# Mutating an antibody Fv against spinach ferredoxin–NADP reductase

The target is the FAD-binding domain of chloroplastic ferredoxin–NADP reductase from Spinacia oleracea.

Target sequence: KTPYVGRCLLNTKITGDDAPGETWHMVFSHEGEIPYREGQSVGVIPDGEDKNGKPHKLRLYSIASSALGDFGDAKSVSLCVKRLIYTNDAGETIKGVCSNFLCDLKPGAEVKLTGPVGKEMLM

Starting Fv, with its heavy chain (HC) and light chain (LC) each numbered sequentially: VH: QVQLVQSGAEVKKPGASVKVSCKGSGYPFSNYNMHWVRQAPGQRLEWIGEINPKNGNTKYNQKFKGRVTLTVDISASTAYMELSSLRSEDTAVYYCARAVGHHILVIWGQGTLVTVSS VL: DVVMTQSPLSLPVTPGEPASISCRSSQSLVDSYGNTYLNWYLQKPGQSPQLLIYGASLRLSGVPDRFSGSGSGTDFTLKISRVEAEDVGVYYCMQGLYTPVTFGQGTKVEIK

The predicted pose of the binder on its target:
């Protein structure tokens, strides 16, 4: 249950500037500690605490890379994450905690990862 | 393991065309843009263009002014670069390279020597 | 096109000593999100180019830590803290922000 502390290797906006939203392609190191297969998911725990002073709950994200990773060395895992932003009924801009944490990561930043967890075990 | 394997060396006369192949293995071929880069003897690396295998979209270096065509055959996991109206200045080693992110060329083929001589 | 200028073009080095290579671009390589699109490649004799550094300072996995990159905007530096015999070859900087992608002239590092 202890999260692996990986590093952001790359984070690139893949949607055009004229698109209605933002989707980012990001690559994290796992150094062999998250041996996944295609179609599995990883959990991400955003930095900081929720409104009650407790660690944020993890969110699951589908893995976007093959088992060898984007860099081809079996030491990284990639995600494609849409930045979740909406306006509530009071006219306030609300940002999804984990998606915005991920989309704001810069190379070198640490990220807490769990998993892999797989849906392929669906027998 | 991720690998790009290119077709063999070619000798061509001026005015001819050459088509170099680049077969990718060990990764989902259509998920990554393929780039082409050449290097004339003693010269710097020169970017030719890139192709997105999913939709066939290309970007070309204008220096090649419609002489280059990039294509893919997804079922064969192979990218192709065709250069027409060859000149002696086109003598070079031609590389394919698979990108990560925005133009980060991580995996390179072994290179294909194209010699253009009378 | 973005012009990439390297200095020096030839760099003979005694083994165990440091080496430093400068790269200057004619335009800033930083996008509106703060990402820097400067990469360093090494082409060893008879081989394809290999990526060493991306994003100006980020070392590709498996690249020895004696290689480091620095700089921002238009001025960039690759340093080798202690040159080894396996480090000989031609080093290229490359910008990946603007099309066409452009490379520097190369810096030939050799053992003297």
């Amino acid at each position: 249950k202890t999260p692996y502390v990986g590093r952001c290797l790359l984070n690139t906006k893949i949607t055009g500037d004229d698109a209605p939203g933002e989707t980012w392609h990001m690559v994290f190191s796992h150094e062999g500690e998250i041996p996944y297969r295609e179609g599995q998911s990883v959990g991400v725990i955003p930095d900081g605490e929720d409104k009650n002073g407790k660690p944020h709950k993890l969110r699951l994200y589908s893995i976007a890379s093959s088992a060898l990773g984007d860099f081809g060395d079996a030491k990284s895992v990639s995600l494609c994450v849409k930045r979740l932003i909406y306006t509530n009924d009071a006219g306030e801009t609300i940002k999804g905690v984990c998606s915005n944490f991920l989309c704001d990561l810069k190379p070198g930043a640490e990220v807490k990862l769990t998993g892999p967890v797989g849906k392929e075990m669906l027998m | 393991q991720v690998q790009l394997v290119q077709s063999g060396a070619e000798v061509k006369k001026p005015g001819a065309s050459v088509k170099v192949s680049c077969k990718g293995s060990g990764y989902p071929f259509s998920n990554y843009n393929m780039h082409w880069v050449r290097q004339a003897p003693g010269q710097r690396l020169e970017w030719i263009g890139e192709i997105n295998p999913k939709n066939g979209n290309t970007k070309y270096n204008q220096k090649f002014k419609g002489r280059v065509t990039l294509t893919v055959d997804i079922s064969a996991s192979t990218a192709y670069m065709e250069l027409s109206s060859l000149r002696s200045e086109d003598t070079a080693v031609y590389y394919c390279a698979r990108a990560v992110g925005h133009h980060i060329l991580v995996i390179w083929g072994q290179g294909t020597l194209v010699t253009v001589s009378s | 096109d973005v012009v990439m200028t390297q200095s020096p073009l030839s760099l003979p080095v005694t083994p165990g000593e440091p080496a430093s290579i400068s790269c200057r671009s004619s335009q800033s390589l930083v996008d509106s999100y703060g990402n820097t699109y400067l990469n360093w490649y090494l082409q060893k004799p008879g081989q394809s180019p290999q990526l060493l550094i991306y994003g100006a300072s980020l070392r590709l996995s498996g690249v020895p830590d004696r290689f480091s990159g620095s700089g921002s905007g238009t001025d960039f530096t690759l340093k080798i803290s202690r040159v080894e015999a396996e480090d000989v070859g031609v080093y290229y900087c490359m910008q990946g922000l603007y099309t066409p992608v452009t490379f520097g002239q190369g810096t030939k590092v050799e053992i003297k």

Nothing here was measured; every structure and every effect on binding is a computed prediction.

## Candidate 1: LC L58I

Carrying LC L58I, the binder is predicted to bind like the starting design, which remains the incumbent, the best design so far. In CDR-L2, leucine and isoleucine both rest against target P107, suggesting that this nonpolar contact tolerates either branching pattern. HC H102 also settles against target T12, without evident benefit.

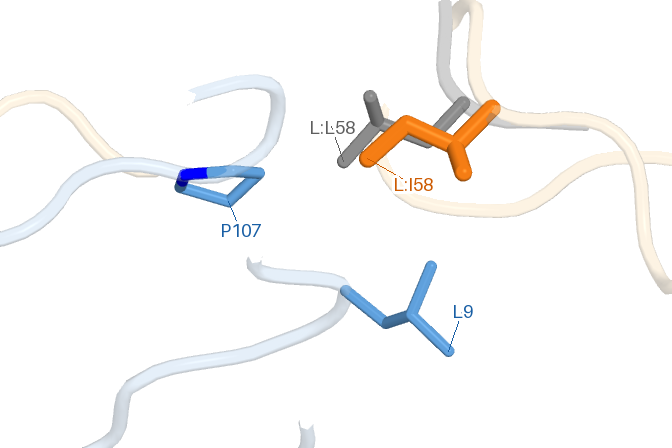
LC L58I is shown with the old side chain in gray, the new one in orange, and target L9 and P107 in blue. The close-ups each come from a single predicted structure, whose polar contacts are dashed; the description keeps to bonds found in a majority of the models.

## Candidate 2: LC G96N

Following LC G96N, the binder is expected to hold the target less tightly. This CDR-L3 glycine has no stable contact with the target, and the mutant cannot be placed reliably, so contacts do not explain the loss.

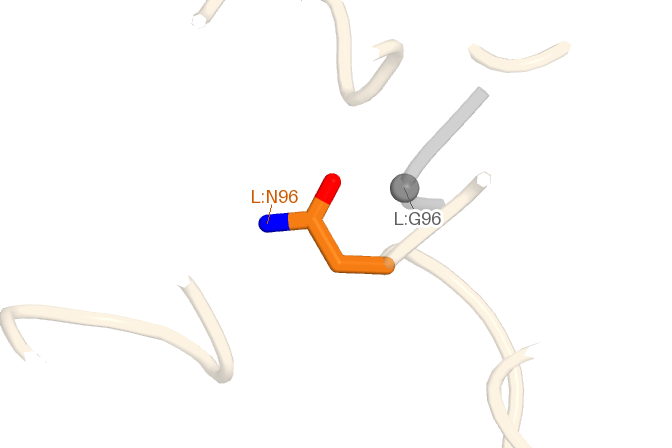
LC G96N is shown with no target residue near enough to draw.

## Candidate 3: LC Y37F and LC L58R

Together, LC Y37F and LC L58R weaken predicted binding. In the incumbent, LC Y37 of CDR-L1 makes no persistent contact, while LC L58 lies against target P107. One mutation removes a hydroxyl and the other adds a charge, but the resulting pose is uncertain and neither can be blamed alone.

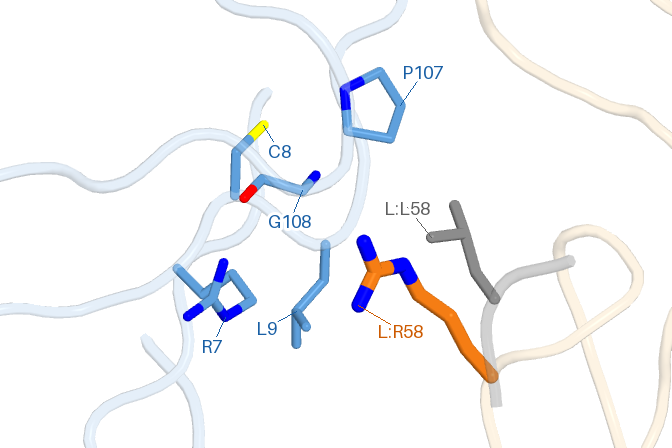
LC L58R is shown with target R7, C8, L9, P107 and G108.

## Candidate 4: HC G101S and HC H102R

After HC G101S and HC H102R, modelled binding remains comparable, and neither CDR-H3 mutation is kept. Serine, like glycine, only grazes the target. The histidine merely brushes target T12, whereas arginine lies against target L10 and T12 and hydrogen-bonds to T12 and the N11 backbone. The cost of desolvating and ordering a long, charged side chain may cancel these added contacts.

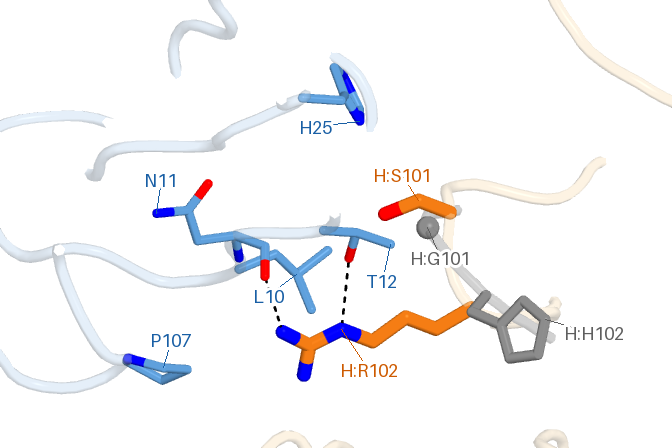
HC G101S and HC H102R are shown with target L10, N11, T12, H25 and P107.

## Candidate 5: LC L58R and LC L60A

Judged against the incumbent, LC L58R with LC L60A confers improved predicted binding, and both are carried forward. Arginine keeps the contact with target P107 and reaches target L9, touching it and hydrogen-bonding to its backbone. Nearby in CDR-L2, alanine gives up the leucine's contact with target F71.

The Fv also shifts. HC P28 meets target S65, HC N31 bonds to the target A64 backbone and HC H102 reaches target I14, while LC Y33 and LC Y54 lose hydrogen bonds to target K13 and L9, respectively. LC L58R has now appeared in both a losing and a winning pair, so its partner matters, and neither mutation earns sole credit.

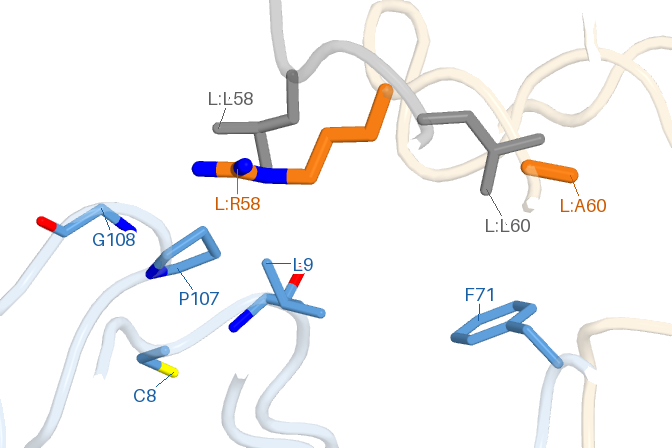
LC L58R and LC L60A are shown with target C8, L9, F71, P107 and G108.

## Candidate 6: HC H102Y

HC H102Y yields a much tighter predicted binder, which becomes the incumbent. Tyrosine keeps the histidine's contact with target I14, and its backbone now hydrogen-bonds to target T12, a strand residue. Elsewhere, the HC G26 backbone bonds to target S66, and LC Y54 regains its bond to the target L9 backbone. The larger ring may seat CDR-H3 in a way that favors these bonds.

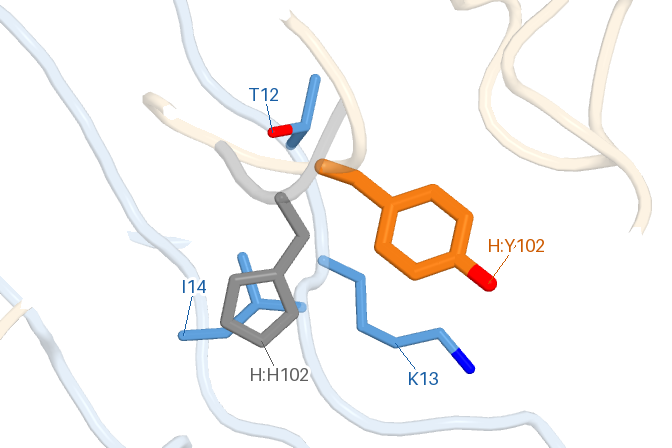
HC H102Y is shown with target T12, K13 and I14.

## Candidate 7: HC Y102E

With HC Y102E, the binder is predicted to bind far worse than the incumbent. No dependable pose emerges, so the fate of the tyrosine's contacts with target T12 and I14 is unknown. A carboxylate, which prefers to stay hydrated, is plausibly a poor substitute for a ring beside an isoleucine.

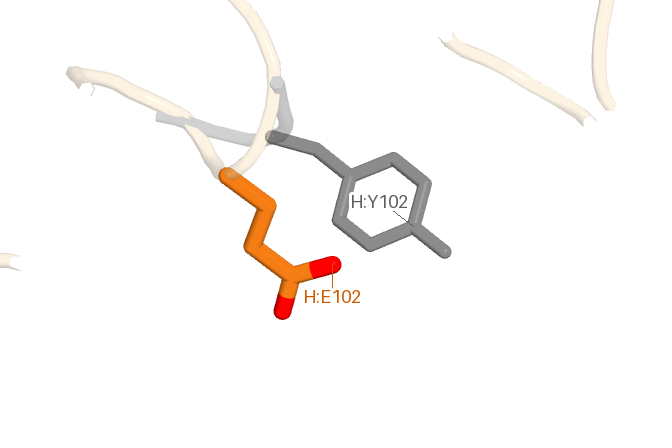
HC Y102E is shown with the old binder laid onto the new pose and no target residue near enough to draw.

## Candidate 8: HC Y102W

Following HC Y102W, the binder is expected to bind about as tightly as the incumbent, so tyrosine stays. Tryptophan reproduces both the backbone hydrogen bond to target T12 and the packing against target I14. This suggests that a large aromatic ring matters more here than the tyrosine hydroxyl.

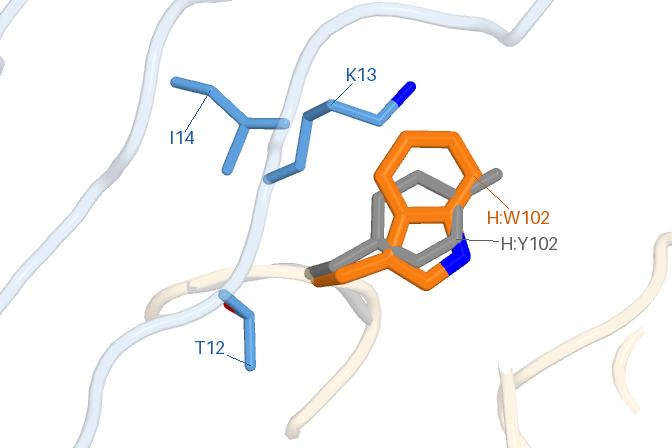
HC Y102W is shown with target T12, K13 and I14.

## Candidate 9: HC G101L

HC G101L greatly weakens predicted binding. Glycine skims target L10, T12, I14 and H25, whereas leucine presses against T12 and H25, and the Fv moves. HC Y102 gains contacts nearby, but HC G26 loses target S66, and HC P28 loses target E38 and S65. The added bulk seems to act as a wedge, dislodging CDR-H1.

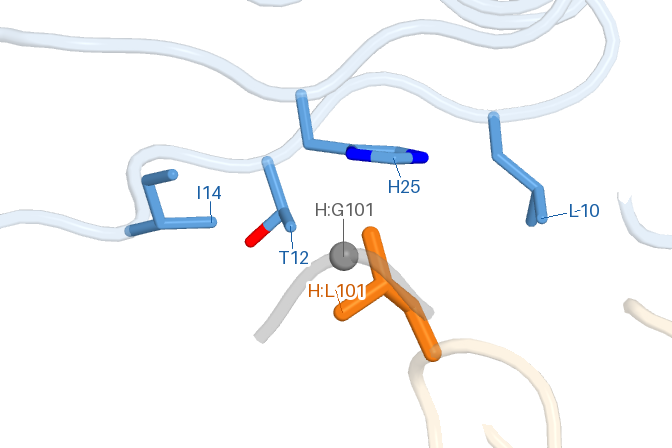
HC G101L is shown with target L10, T12, I14 and H25.

## Candidate 10: HC G101V

After HC G101V, computed binding deteriorates sharply. Valine replaces the glycine's glancing contacts with packing against target H25. The pose again shifts and sheds the same CDR-H1 contacts, and new ones, such as HC P28 with target M123, do not compensate. Serine is tolerated in candidate 4, albeit in a different background, so the likely problem is the size of these branched side chains.

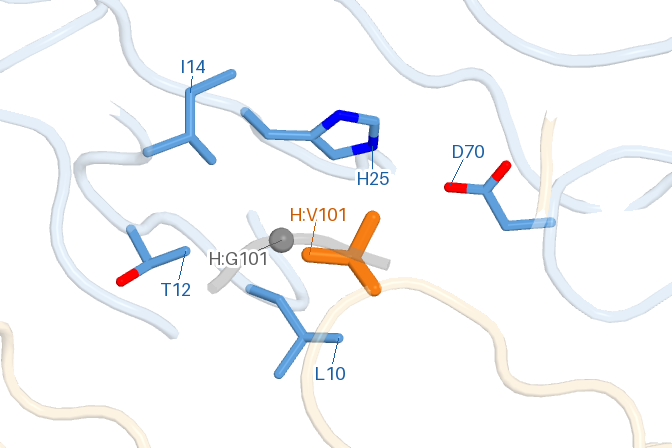
HC G101V is shown with target L10, T12, I14, H25 and D70.

## Candidate 11: HC P28Q

Compared with the incumbent, HC P28Q confers diminished predicted binding. This CDR-H1 proline nestles against target loop residues E38, S65 and S66, while glutamine only brushes target E38, G39, I63 and A64. The bond from HC G26 to target S66 also disappears. Proline's compact ring probably supplies a close fit that a flexible side chain cannot.

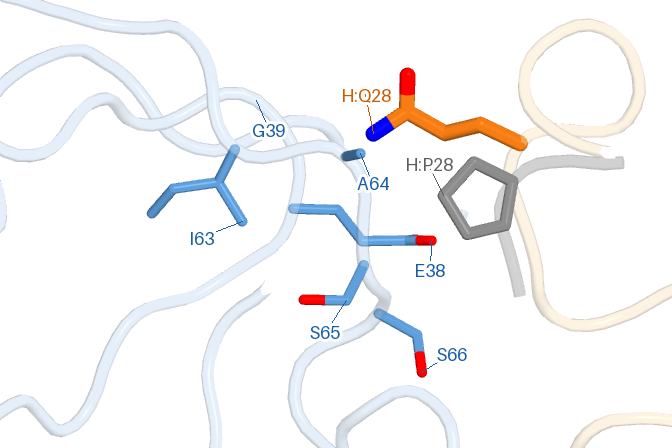
HC P28Q is shown with target E38, G39, I63, A64, S65 and S66.

## Candidate 12: HC Y102P

Applied to the incumbent, HC Y102P yields a far looser predicted binder. Proline touches target T12 but lacks the tyrosine's backbone bond to it and the contact with target I14. The pose shifts, costing CDR-H1 contacts too. Proline has no amide hydrogen and restricts backbone angles, and either property could disrupt the pairing with this strand.

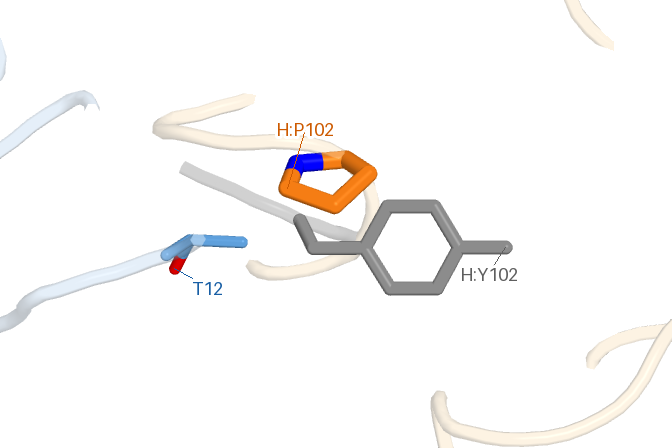
HC Y102P is shown with target T12, the old binder laid onto the new pose.

## Candidate 13: LC Y33K

Carrying LC Y33K, the binder is modelled as binding far worse. This CDR-L1 tyrosine lies against target K13 and W24 and hydrogen-bonds to target E22 and, through its own backbone, to target K106. Lysine retains only the W24 contact, bonding instead to the backbone of target C103, D104 and L105. These bonds apparently cannot replace the ring, and a positive charge near two target lysines may add a penalty.

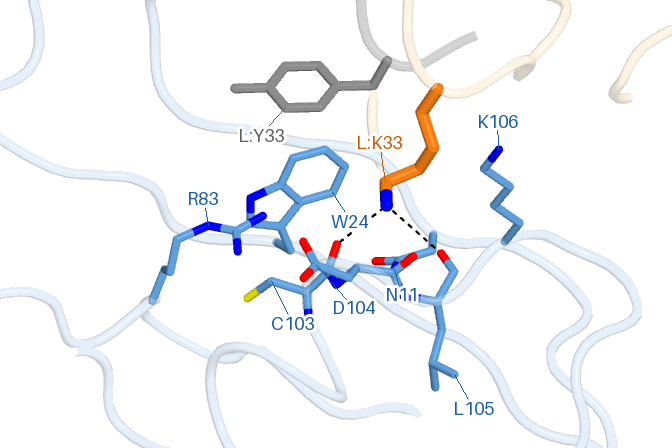
LC Y33K is shown with target N11, W24, R83, C103, D104, L105 and K106.

## Candidate 14: LC R58M

Following LC R58M, the binder is predicted to bind more tightly and becomes the incumbent. Methionine stays against target P107 but gives up the arginine's hydrogen bond to the target L9 backbone. Elsewhere, HC R98 gains packing with target D70, and HC Y102 loses target I14.

These contacts do not clearly explain the gain. Methionine may cover the proline without the cost of partly burying a charge, though it is never compared directly with leucine or isoleucine.

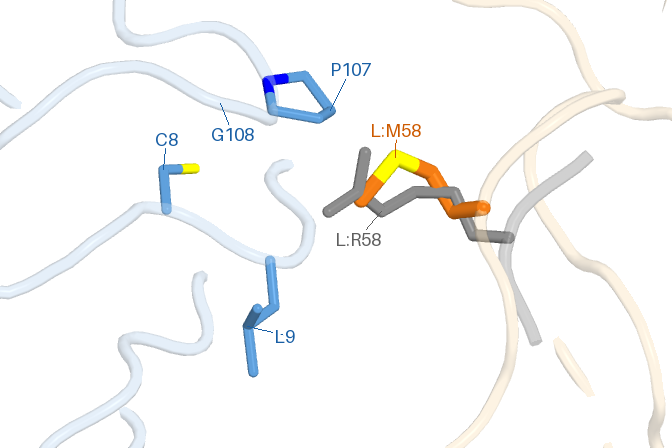
LC R58M is shown with target C8, L9, P107 and G108.

## Candidate 15: LC Y54Q

LC Y54Q severely weakens modelled binding. This framework tyrosine touches target L9, L10 and F71 and hydrogen-bonds to the L9 backbone. Glutamine preserves the bond but packs only against L10, which in turn loses contact with HC I104. Since the bond survives, the ring's coverage of this hydrophobic patch is probably what counts.

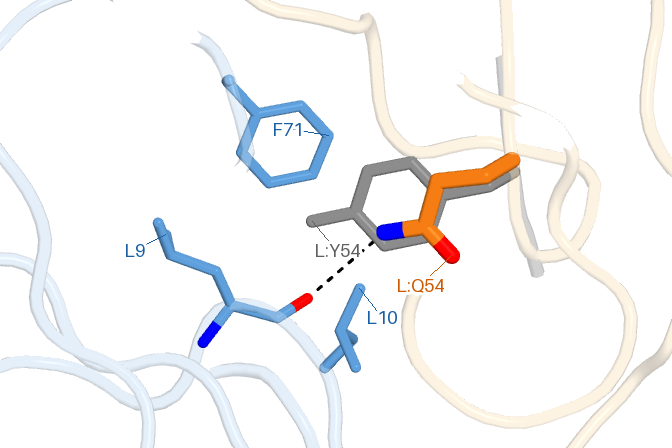
LC Y54Q is shown with target L9, L10 and F71.

## Candidate 16: HC P28M

After HC P28M, predicted binding deteriorates greatly. Where proline fits against target E38, S65 and S66, methionine scarcely reaches E38. The Fv shifts, and the loss spreads along CDR-H1, with HC G26, N31 and Y32 losing contacts to target S66, A64 and H25, respectively. Nonpolar character alone does not appear to replace proline's shape.

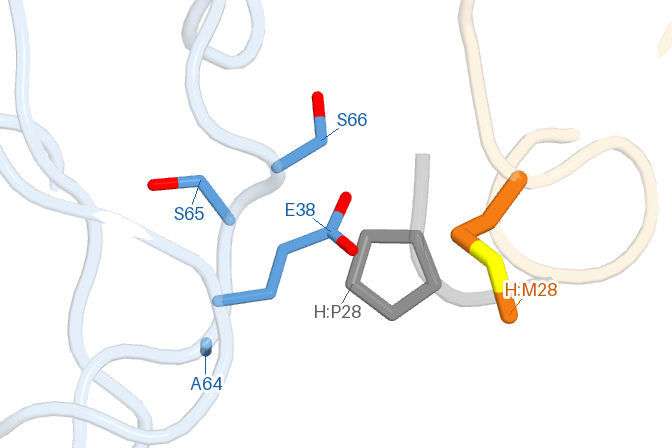
HC P28M is shown with target E38, A64, S65 and S66.

## Candidate 17: HC P28K

Judged against the incumbent, HC P28K confers weaker computed binding. Lysine trades the proline's contacts for one with target M121 and forms no salt bridge with target E38. Polar, nonpolar and charged replacements have each fallen short, which points to proline's compactness or rigidity as the useful property.

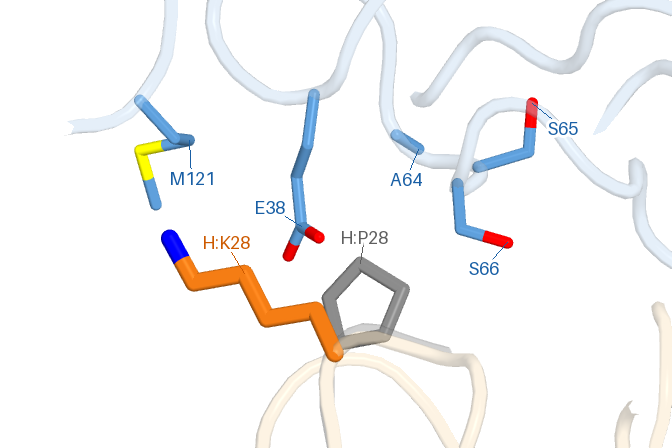
HC P28K is shown with target E38, A64, S65, S66 and M121.

## Candidate 18: HC Y32T

HC Y32T yields a looser predicted binder and is not kept. This CDR-H1 tyrosine lies against target H25 and D70 and hydrogen-bonds to D70 and the target A64 backbone. Threonine also has a hydroxyl but seems too short to span the gap, and only grazes H25. A new salt bridge between HC R98 and target D70 does not make up the difference.

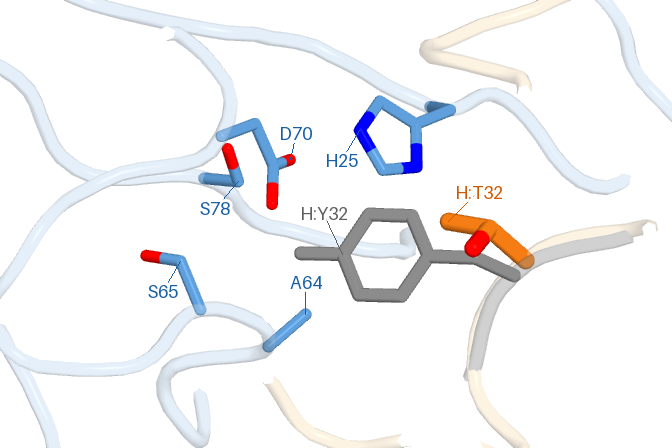
HC Y32T is shown with target H25, A64, S65, D70 and S78.

## The final design: HC H102Y, LC L58M and LC L60A

Candidate 14 is the best design overall. Its interface is modelled with confidence, and it is predicted to bind far better than the starting Fv.

Final sequence: VH: QVQLVQSGAEVKKPGASVKVSCKGSGYPFSNYNMHWVRQAPGQRLEWIGEINPKNGNTKYNQKFKGRVTLTVDISASTAYMELSSLRSEDTAVYYCARAVGYHILVIWGQGTLVTVSS VL: DVVMTQSPLSLPVTPGEPASISCRSSQSLVDSYGNTYLNWYLQKPGQSPQLLIYGASMRASGVPDRFSGSGSGTDFTLKISRVEAEDVGVYYCMQGLYTPVTFGQGTKVEIK

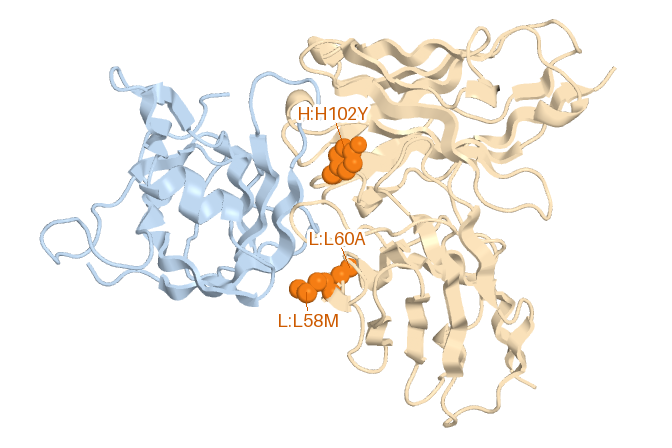
The final complex is shown with the target in pale blue, the binder in pale orange, and HC Y102, LC M58 and LC A60 as orange spheres.

## What this target wants from a binder

The predictions favor aromatic rings spread across the interface. LC Y54 covers target L9, L10 and F71, LC Y33 lies against target K13 and W24, and HC Y32 spans target H25, A64 and D70. At HC 102, tyrosine or tryptophan is preferred, with the backbone bonded to target T12.

They also favor compact residues where the fit is close: glycine at HC 101, facing target T12 and H25, and proline at HC 28, against target E38, S65 and S66. At LC 58, neutral methionine suits target P107 better than arginine. Alanine at LC 60 touches target F71 in the final model, though its own contribution is never isolated.

The predictions argue against branched bulk at HC 101, glutamate or proline at HC 102, long flexible side chains at HC 28, and trading the interface tyrosines for nonaromatic polar residues. On this surface, an added hydrogen bond or salt bridge is not expected to repay the loss of a well-fitted ring.